The binder covered a mostly helical face of the FAD assembly factor SdhE from Hyphomicrobiales, where exposed hydrophobic side chains lay among charged residues and short loops. The structures described here were computed, as was every gain, loss or absence of effect, and none was measured.

Target sequence: MQEQGDKKQQDNTAAAERRKRLVFRAWHRGIREMDLLLGCYADKHINTLDEEQLQALEHIMSYEDSDLLCFFMGEIAIPANIDHKLFHDILACRQRAE

Starting sequence of the 83-residue minibinder: QSERIRRAKRLLNPNPEYALSDAEMREFARRAGYEDELQELMRKISAETITEAEARRFLRILRGNFILFIDFKQEVLRRRRAQ

Predicted complex (target, then binder):
Amino acid sequence: MQEQGDKKQQDNTAAAERRKRLVFRAWHRGIREMDLLLGCYADKHINTLDEEQLQALEHIMSYEDSDLLCFFMGEIAIPANIDHKLFHDILACRQRAE
Amino acid sequence: QSERIRRAKRLLNPNPEYALSDAEMREFARRAGYEDELQELMRKISAETITEAEARRFLRILRGNFILFIDFKQEVLRRRRAQ
Repeated sequence: MQEQGDKKQQDNTAAAERRKRLVFRAWHRGIREMDLLLGCYADKHINTLDEEQLQALEHIMSYEDSDLLCFFMGEIAIPANIDHKLFHDILACRQRAE
Repeated sequence: QSERIRRAKRLLNPNPEYALSDAEMREFARRAGYEDELQELMRKISAETITEAEARRFLRILRGNFILFIDFKQEVLRRRRAQ
């Protein structure tokens, strides 16, 4: 990582802090099983997601755990504004990571 | 405490309208390898008679079988739609 000026470094630091906050939020939702899905995904992928993927992850994480559980279990249809590929990648990540 | 019981209820029945039947609970318990114990824990969650210690036991079992549980819930919904 090279520095390219004070403003560039400040922007990179802010982006790194955003990613760190997302990882923290993923691990601290309050239901261990959801923490394991979202947290494991975030630990593995957070630093490789582009801006659109980060926004998609933030959007998924804006839902309450009861809603996400319903989506995962198929009890409620996944809303069209959720990135379906990302959503399924989160569920699949737990099987592959461990 | 009440937090552990609330978590167990939320995980088992995130949408109460799609709660598993007794037979479906028994089937999942058999697949998870816990048969009577797991079925009884799930029944107590649904009946709201579960203790904190029992909720902790359920959560530990479910944690190790969570993907199986998600797959099972999806399978149950497919079966109900086919009937």

On the target, the site ran from Ile31, Arg32 and Glu33 across Leu69, Phe72 and Met73 to the Gly74–Glu75 loop, with Leu91, Arg94 and Gln95 alongside. The binder met it with helix 1, the following loop and helix 4. All mutations were in the binder, and each variant was compared with its parent sequence, the best design up to that point.

## Variant 1: positions 7 and 10

Arg7 to Ala with Arg10 to Ile was predicted to weaken binding greatly. In the parent sequence, both residues lay in helix 1, Arg7 resting against the target's Ile31 and Arg10 grazing Ile31, Ser66 and Leu69. The variant could not be placed reliably on the target, so its contacts were unknown and neither mutation could be singled out.

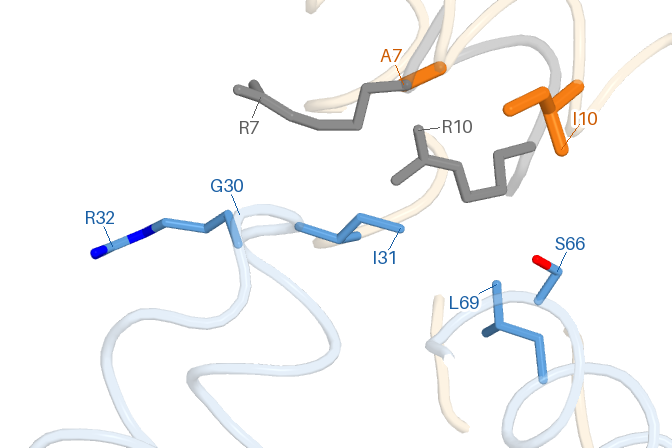
Arg7 to Ala and Arg10 to Ile, overlaid on the parent's pose near target Ile31, Arg32, Ser66 and Leu69, with old side chains in gray, new ones in orange and target residues in blue. Each close-up shows one of several predicted models, with close polar atoms joined by dashes; the text goes by what most predictions agree on, which may be fewer bonds.

## Variant 2: position 77

With Leu77 to Val, predicted affinity decreased sharply. Leu77, in helix 4, had lain against the target's Gly74 and Glu75, and no dependable complex emerged after the change. Valine is shorter and less suited to helices, which may have mattered in this sequence, but no contacts were available to show it.

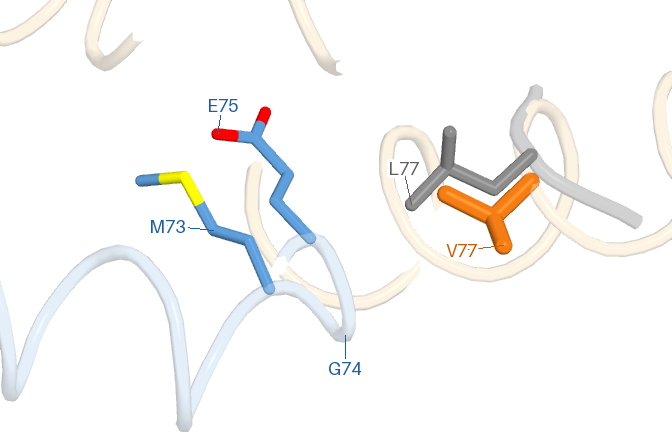
Leu77 to Val, overlaid on the parent's pose beside target Met73, Gly74 and Glu75.

## Variant 3: positions 7, 62 and 77

The combination of Arg7 to Ala, Leu62 to Phe and Leu77 to Val underperformed badly in silico. Leu62, in helix 4, had only brushed the target's Glu33, while the other two residues had met Ile31 and the Gly74–Glu75 loop. The binding mode became uncertain. Since Val77 alone had done the same, little could be learned about the phenylalanine.

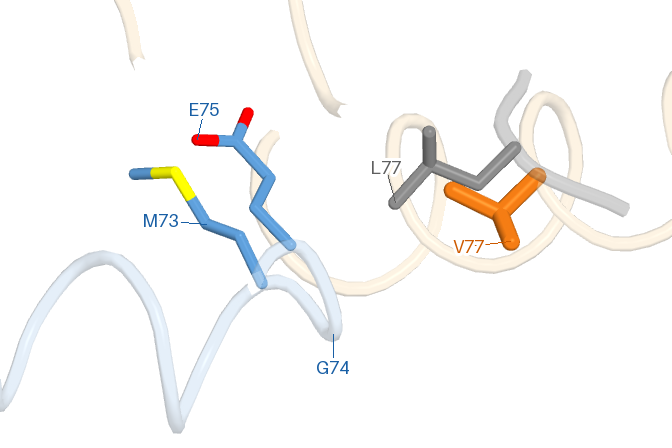
Leu77 to Val, superimposed on the parent's pose near target Met73, Gly74 and Glu75.

## Variant 4: positions 10 and 62

Arg10 to Ile with Leu62 to Phe made the design far less likely to bind, by the model. Both original residues had been marginal to the interface, Arg10 near the target's Ile31 and Leu62 near Glu33, yet the variant found no clear position on the target. Those faint contacts did not explain so large a loss.

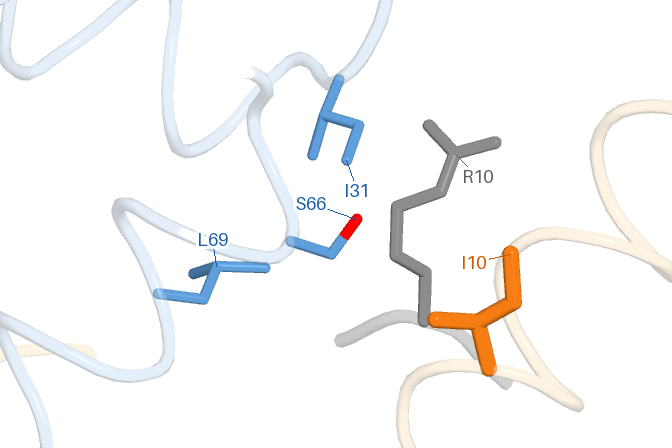
Arg10 to Ile, overlaid on the parent's pose near target Ile31, Ser66 and Leu69.

## Variant 5: position 73

Lys73 to Thr was expected to hurt severely. From helix 4, the lysine had laid its hydrocarbon stem against the target's Met73 and formed a salt bridge with Glu75. Threonine has neither the reach nor the charge for this double role, a plausible reason why the modelled complex became unreliable.

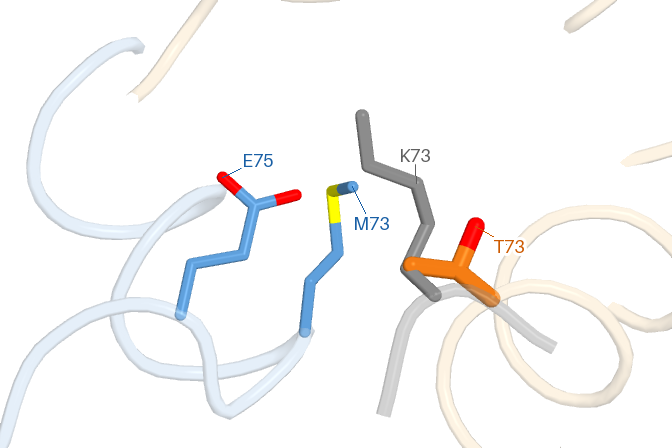
Lys73 to Thr, with target Met73 and Glu75.

## Variant 6: positions 70, 73 and 77

Ile70 to Phe, Lys73 to Trp and Leu77 to Tyr together caused a steep decrease in predicted affinity. Ile70 had nestled against the target's Phe72 and Leu91, and the other two had covered Met73 through Glu75. No credible arrangement remained. Aromatic rings on successive helical turns may have crowded the interface, although removing the charge that paired with Glu75 could have been enough.

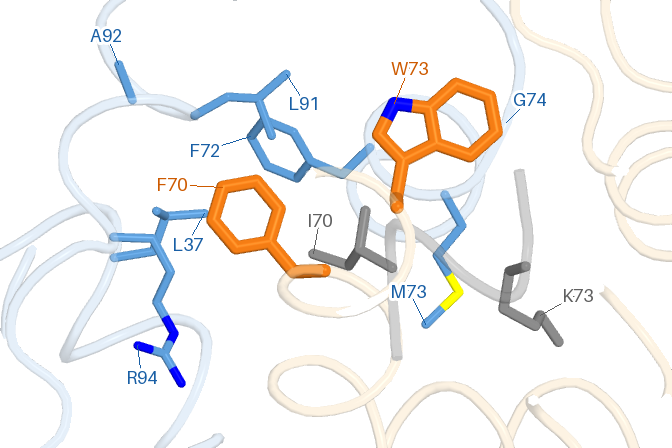
Ile70 to Phe and Lys73 to Trp, near target Phe72, Met73, Leu91 and Arg94.

## Variant 7: position 7

On its own, Arg7 to Ala left the design much less likely to bind, by the model, and without a well-defined orientation. The long arginine side chain had leaned on the target's Ile31. Alanine offers less surface, which this parent sequence perhaps could not spare.

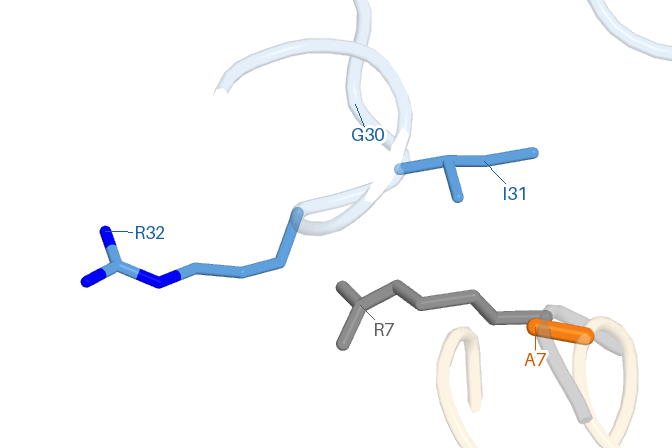
Arg7 to Ala, overlaid on the parent's pose beside target Gly30, Ile31 and Arg32.

## Variant 8: positions 7 and 77

Pairing Arg7 to Ala with Leu77 to Val was predicted to weaken binding drastically. The mutations shortened side chains at opposite ends of the site, by the target's Ile31 and by Gly74 and Glu75. As with each alone, the binder's placement was unresolved, so neither compensated for the other.

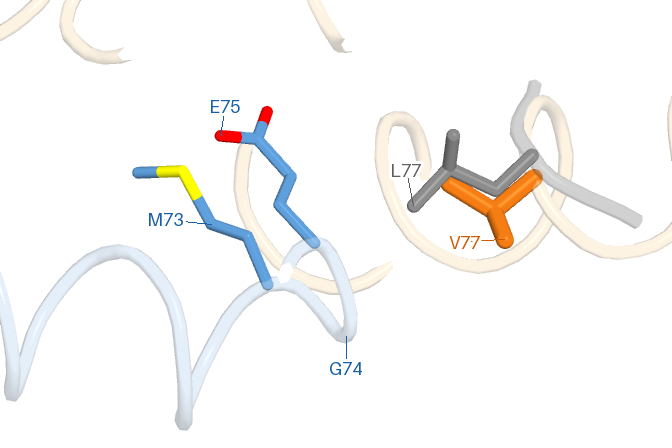
Leu77 to Val, superimposed on the parent's pose beside target Met73, Gly74 and Glu75.

## Variant 9: positions 7, 11 and 73

A variant carrying Arg7 to Thr, Leu11 to Met and Lys73 to Gly strongly underperformed in silico. Arg7 had met the target's Ile31, and Leu11, a turn further along helix 1, had sat among Ile31, Glu33 and Leu69. Gly73 could not replace the salt bridge to Glu75, and glycine tends to destabilize helices. With no trustworthy complex, these effects could not be separated.

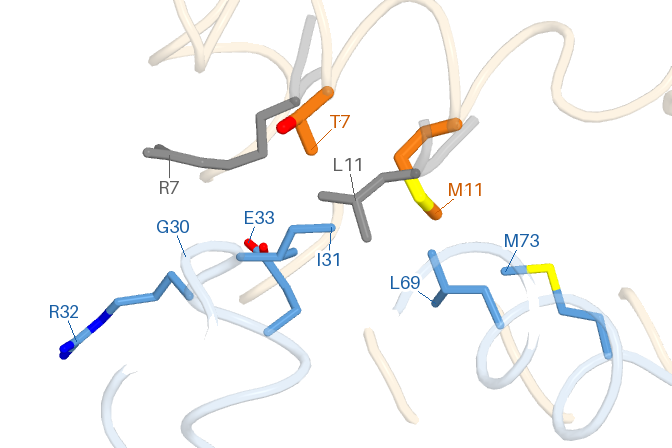
Arg7 to Thr and Leu11 to Met, overlaid on the parent's pose near target Ile31, Arg32, Glu33 and Leu69.

## Variant 10: positions 17, 74 and 77

Glu17 to Ala, Gln74 to Arg and Leu77 to Val together increased predicted affinity. Loop position 17 made no persistent contact with the target before or after. In helix 4, Arg74 kept the glutamine's hydrogen bond to the backbone of target Phe72 and its contact with Met73, though it brought a positive charge near Arg94. Val77 still lay against Gly74 and Glu75.

Elsewhere, the binder's Asn15 reached Glu75, its Arg63 exchanged packing against Arg32 for a hydrogen bond to that residue's backbone, and its Ile70 lost touch with Phe72. Binder Arg7 now lay near the similarly charged Arg32. No single mutation could be credited, but Val77, harmful earlier in the model, was evidently tolerated in this company. All three were carried into the new parent sequence.

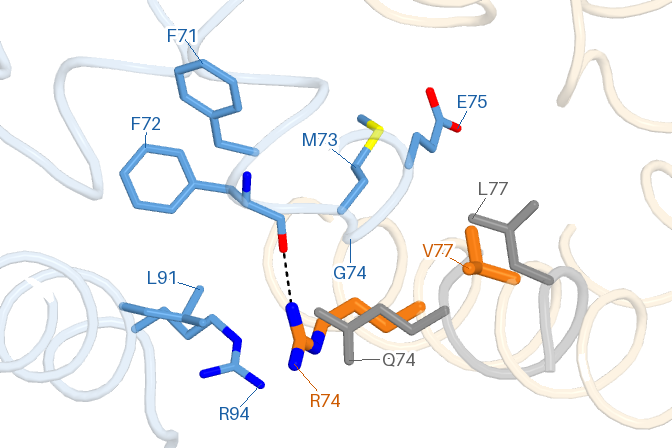
Gln74 to Arg and Leu77 to Val, with target Phe72, Met73, Gly74, Glu75 and Arg94.

## Variant 11: positions 18 and 74

Tyr18 to Arg with Arg74 to Ala was expected to hurt considerably. Tyr18, in the loop, had rested on the target's Glu75, and Arg74 had hydrogen-bonded to the Phe72 backbone. An arginine at 18 might in principle have paired with Glu75, but no convincing complex formed. Alanine's inability to make the side-chain hydrogen bond was one possible cause.

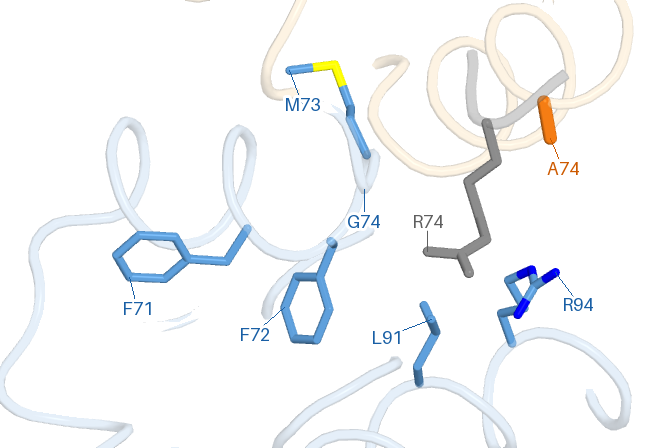
Arg74 to Ala, near target Phe72, Met73, Leu91 and Arg94.

## Variant 12: positions 7 and 10

Arg7 to Ala and Arg10 to Ile, applied to the current parent sequence, were predicted to strengthen binding. Ala7 still touched the target's Ile31, without placing a positive charge beside Arg32. Ile10 settled against Ile31 and Ser66, which the arginine had only skimmed. The binder's Arg63 lost its hydrogen bond to the Arg32 backbone.

Less repulsion and closer nonpolar contact may have accounted for the gain. The same pair had fared very poorly in variant 1, so its value apparently depended on the mutations acquired in variant 10. Both were retained.

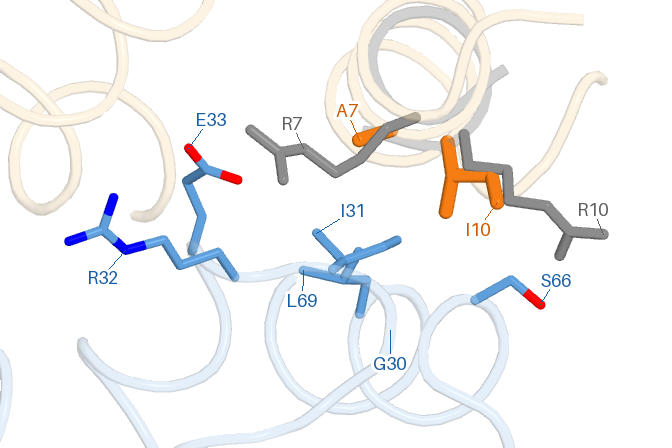
Arg7 to Ala and Arg10 to Ile, with target Ile31, Arg32, Ser66 and Leu69.

## Variant 13: position 18

With Tyr18 to Leu, the design outperformed its parent sequence in silico. Leucine lay against the target's Glu75 as tyrosine had, suggesting that neither the ring nor the hydroxyl was needed. The binder's Arg63 gained a salt bridge with Glu33, while its Asn15 lost both packing and a backbone hydrogen bond with Glu75, and its Phe66 left Leu37. The new ion pair may have outweighed these losses, though the contacts did not show how the mutation brought it about. Leu18 was carried forward.

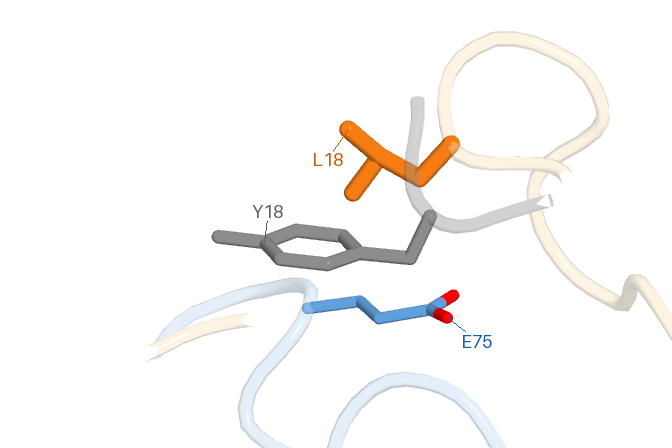
Tyr18 to Leu, beside target Glu75.

## Variant 14: positions 11, 66 and 73

Predicted affinity decreased greatly with Leu11 to Val, Phe66 to His and Lys73 to Ser. Leu11 and the helix 4 residue Phe66 had both pressed on the target's Leu69, and Phe66 had made a backbone hydrogen bond to Glu98. The binder no longer had a dependable placement. Thinner hydrophobic cover over Leu69 and removal of the lysine that paired with Glu75 could each have contributed.

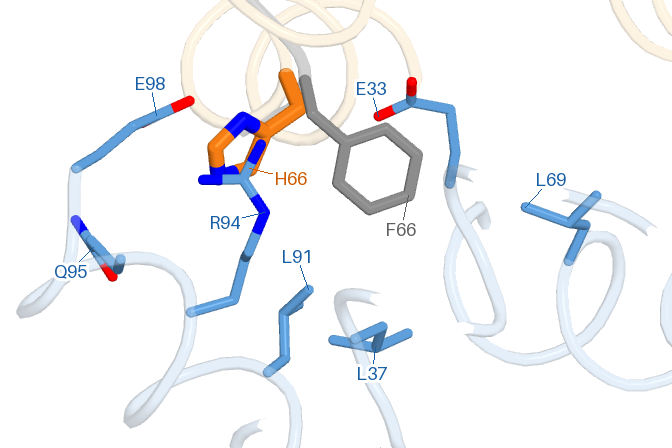
Phe66 to His, overlaid on the parent's pose near target Glu33, Leu37, Leu69 and Glu98.

## Variant 15: positions 10 and 74

Ile10 to Arg with Arg74 to Ala was far less likely to bind, by the model. Ile10 had fitted against the target's Ile31 and Ser66, while Arg74 had lain along Phe72 and Met73 and hydrogen-bonded to the Phe72 backbone. The complex became uncertain, as in the earlier variant with Ala74, but neither case isolated that mutation.

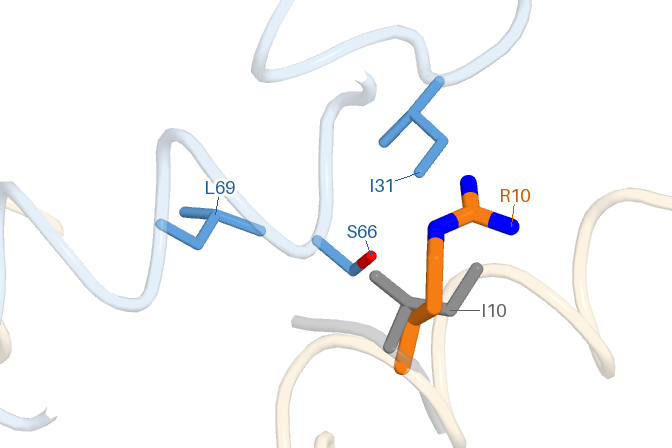
Ile10 to Arg, overlaid on the parent's pose near target Ile31, Ser66 and Leu69.

## Variant 16: position 11

The single mutation Leu11 to Asn was predicted to weaken binding severely, and left the binder's position undefined. Leucine had bridged the target's Ile31 and Leu69 next to Glu33. A shorter, polar amide probably suited this largely hydrophobic spot poorly, since burying it would cost hydrogen bonds to water.

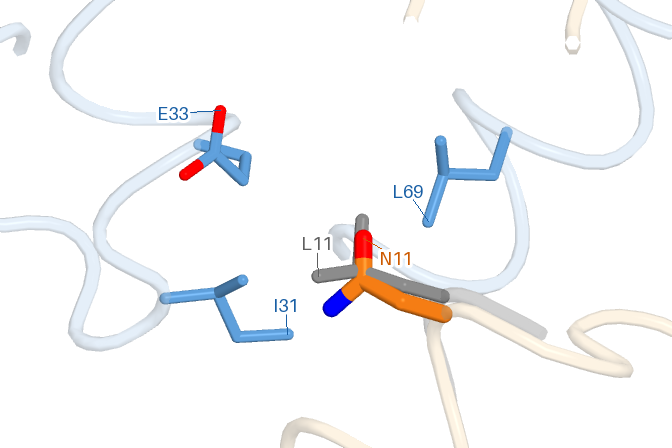
Leu11 to Asn, overlaid on the parent's pose among target Ile31, Glu33 and Leu69.

## Variant 17: positions 10 and 63

Ile10 to Ala combined with Arg63 to Lys underperformed by a wide margin in silico. Ala10 gave up the target's Ile31 and Ser66 and merely grazed Leu69. Arg63, in helix 4, had formed a salt bridge with Glu33, lain against Leu36 and made a backbone hydrogen bond to Arg94, despite the nearby positive charge of Arg32. Lys63 only brushed Glu33 and Leu36, so conserving the charge did not conserve the interactions.

The binder's Ala7 also lost Ile31, and its Ile67 lost Leu91 and Gln95. A new salt bridge from binder Asp71 to Arg94, and new contacts of binder Phe66 with Leu36 and Arg74 with Leu91, did not compensate. The interface seemed to have shifted, through either mutation or both.

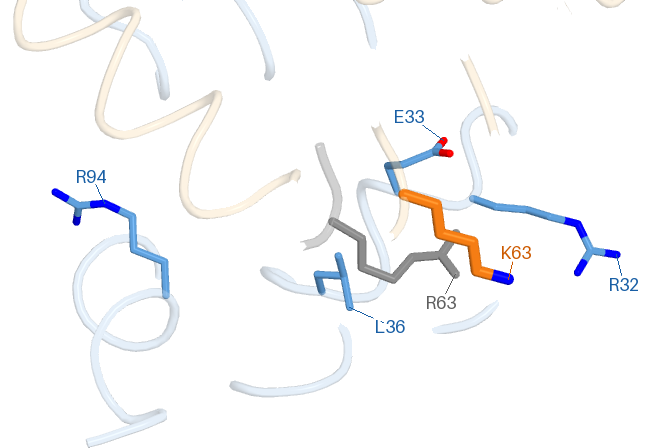
Arg63 to Lys, with target Arg32, Glu33, Leu36 and Arg94.

## Variant 18: positions 10 and 81

Ile10 to Val with Arg81 to Val left predicted affinity essentially unchanged. Val10 kept the contacts with the target's Ile31 and Ser66, suggesting that a smaller branched side chain sufficed. Late in helix 4, Val81 lost the arginine's hydrogen bond to the Gly74 backbone and made no lasting contact. That bond appeared dispensable, unless the two effects cancelled. The parent sequence was kept.

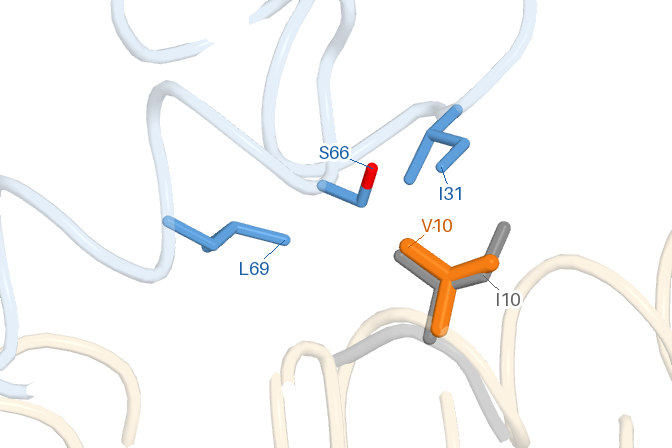
Ile10 to Val, with target Ile31, Ser66 and Leu69.

## Variant 19: position 14

Pro14 to Leu was expected to hurt greatly. From the loop after helix 1, the proline had fitted against the target's Ser66, Leu69, Cys70 and Met73, and no reliable complex was obtained without it. Leucine is also hydrophobic, so the loss probably reflected its bulk or the removal of proline's restraint on the backbone.

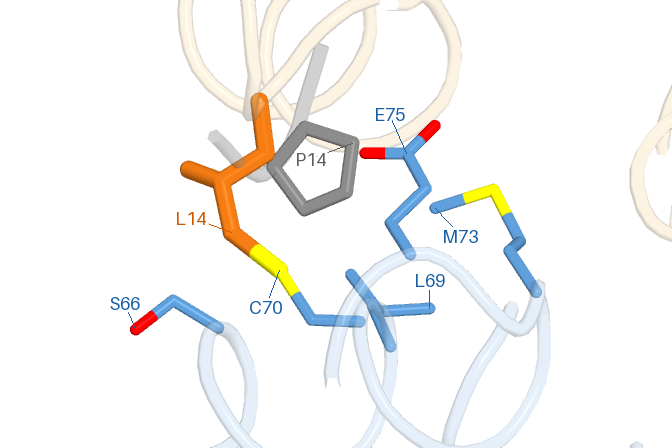
Pro14 to Leu, overlaid on the parent's pose near target Ser66, Leu69, Cys70 and Met73.

## The final design and the target's preferences

The best design was variant 13, which carried Arg7 to Ala, Arg10 to Ile, Glu17 to Ala, Tyr18 to Leu, Gln74 to Arg and Leu77 to Val. It far outperformed the starting sequence in silico, and its interface was predicted with confidence.

Final sequence: QSERIRAAKILLNPNPALALSDAEMREFARRAGYEDELQELMRKISAETITEAEARRFLRILRGNFILFIDFKREVVRRRRAQ

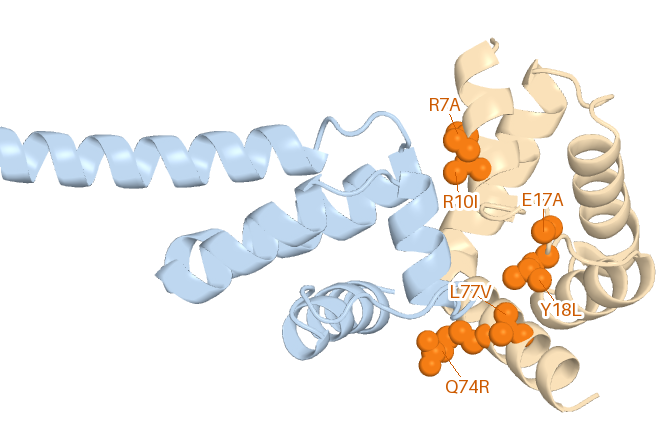
The final complex, with the target in pale blue, the binder in pale orange and side chains that differ from the start as orange spheres.

The predictions favored nonpolar cover over the target's Ile31, Leu69 and Met73. On the binder, this meant leucine at 11, compact proline at 14 and isoleucine or valine at 10. Phe66, Ile67, Phe69 and Ile70 extended the cover toward Phe72 and Leu91, although none was varied alone. Leucine was preferred to tyrosine at 18, beside the target's Glu75.

Around this patch, the predictions favored long polar side chains on the binder: Lys73 paired with target Glu75, Arg63 paired with Glu33, and a hydrogen-bond donor at 74 reaching the Phe72 backbone. The evidence was most direct for Lys73, since positions 63 and 74 changed only alongside others.

The model disfavored a polar residue at 11, leucine at 14, a short uncharged residue at 73 and the combined introduction of aromatics at 70, 73 and 77. Ala7, Ile10 and Val77 were favored only in context, each appearing in improved designs after faring poorly on the starting sequence.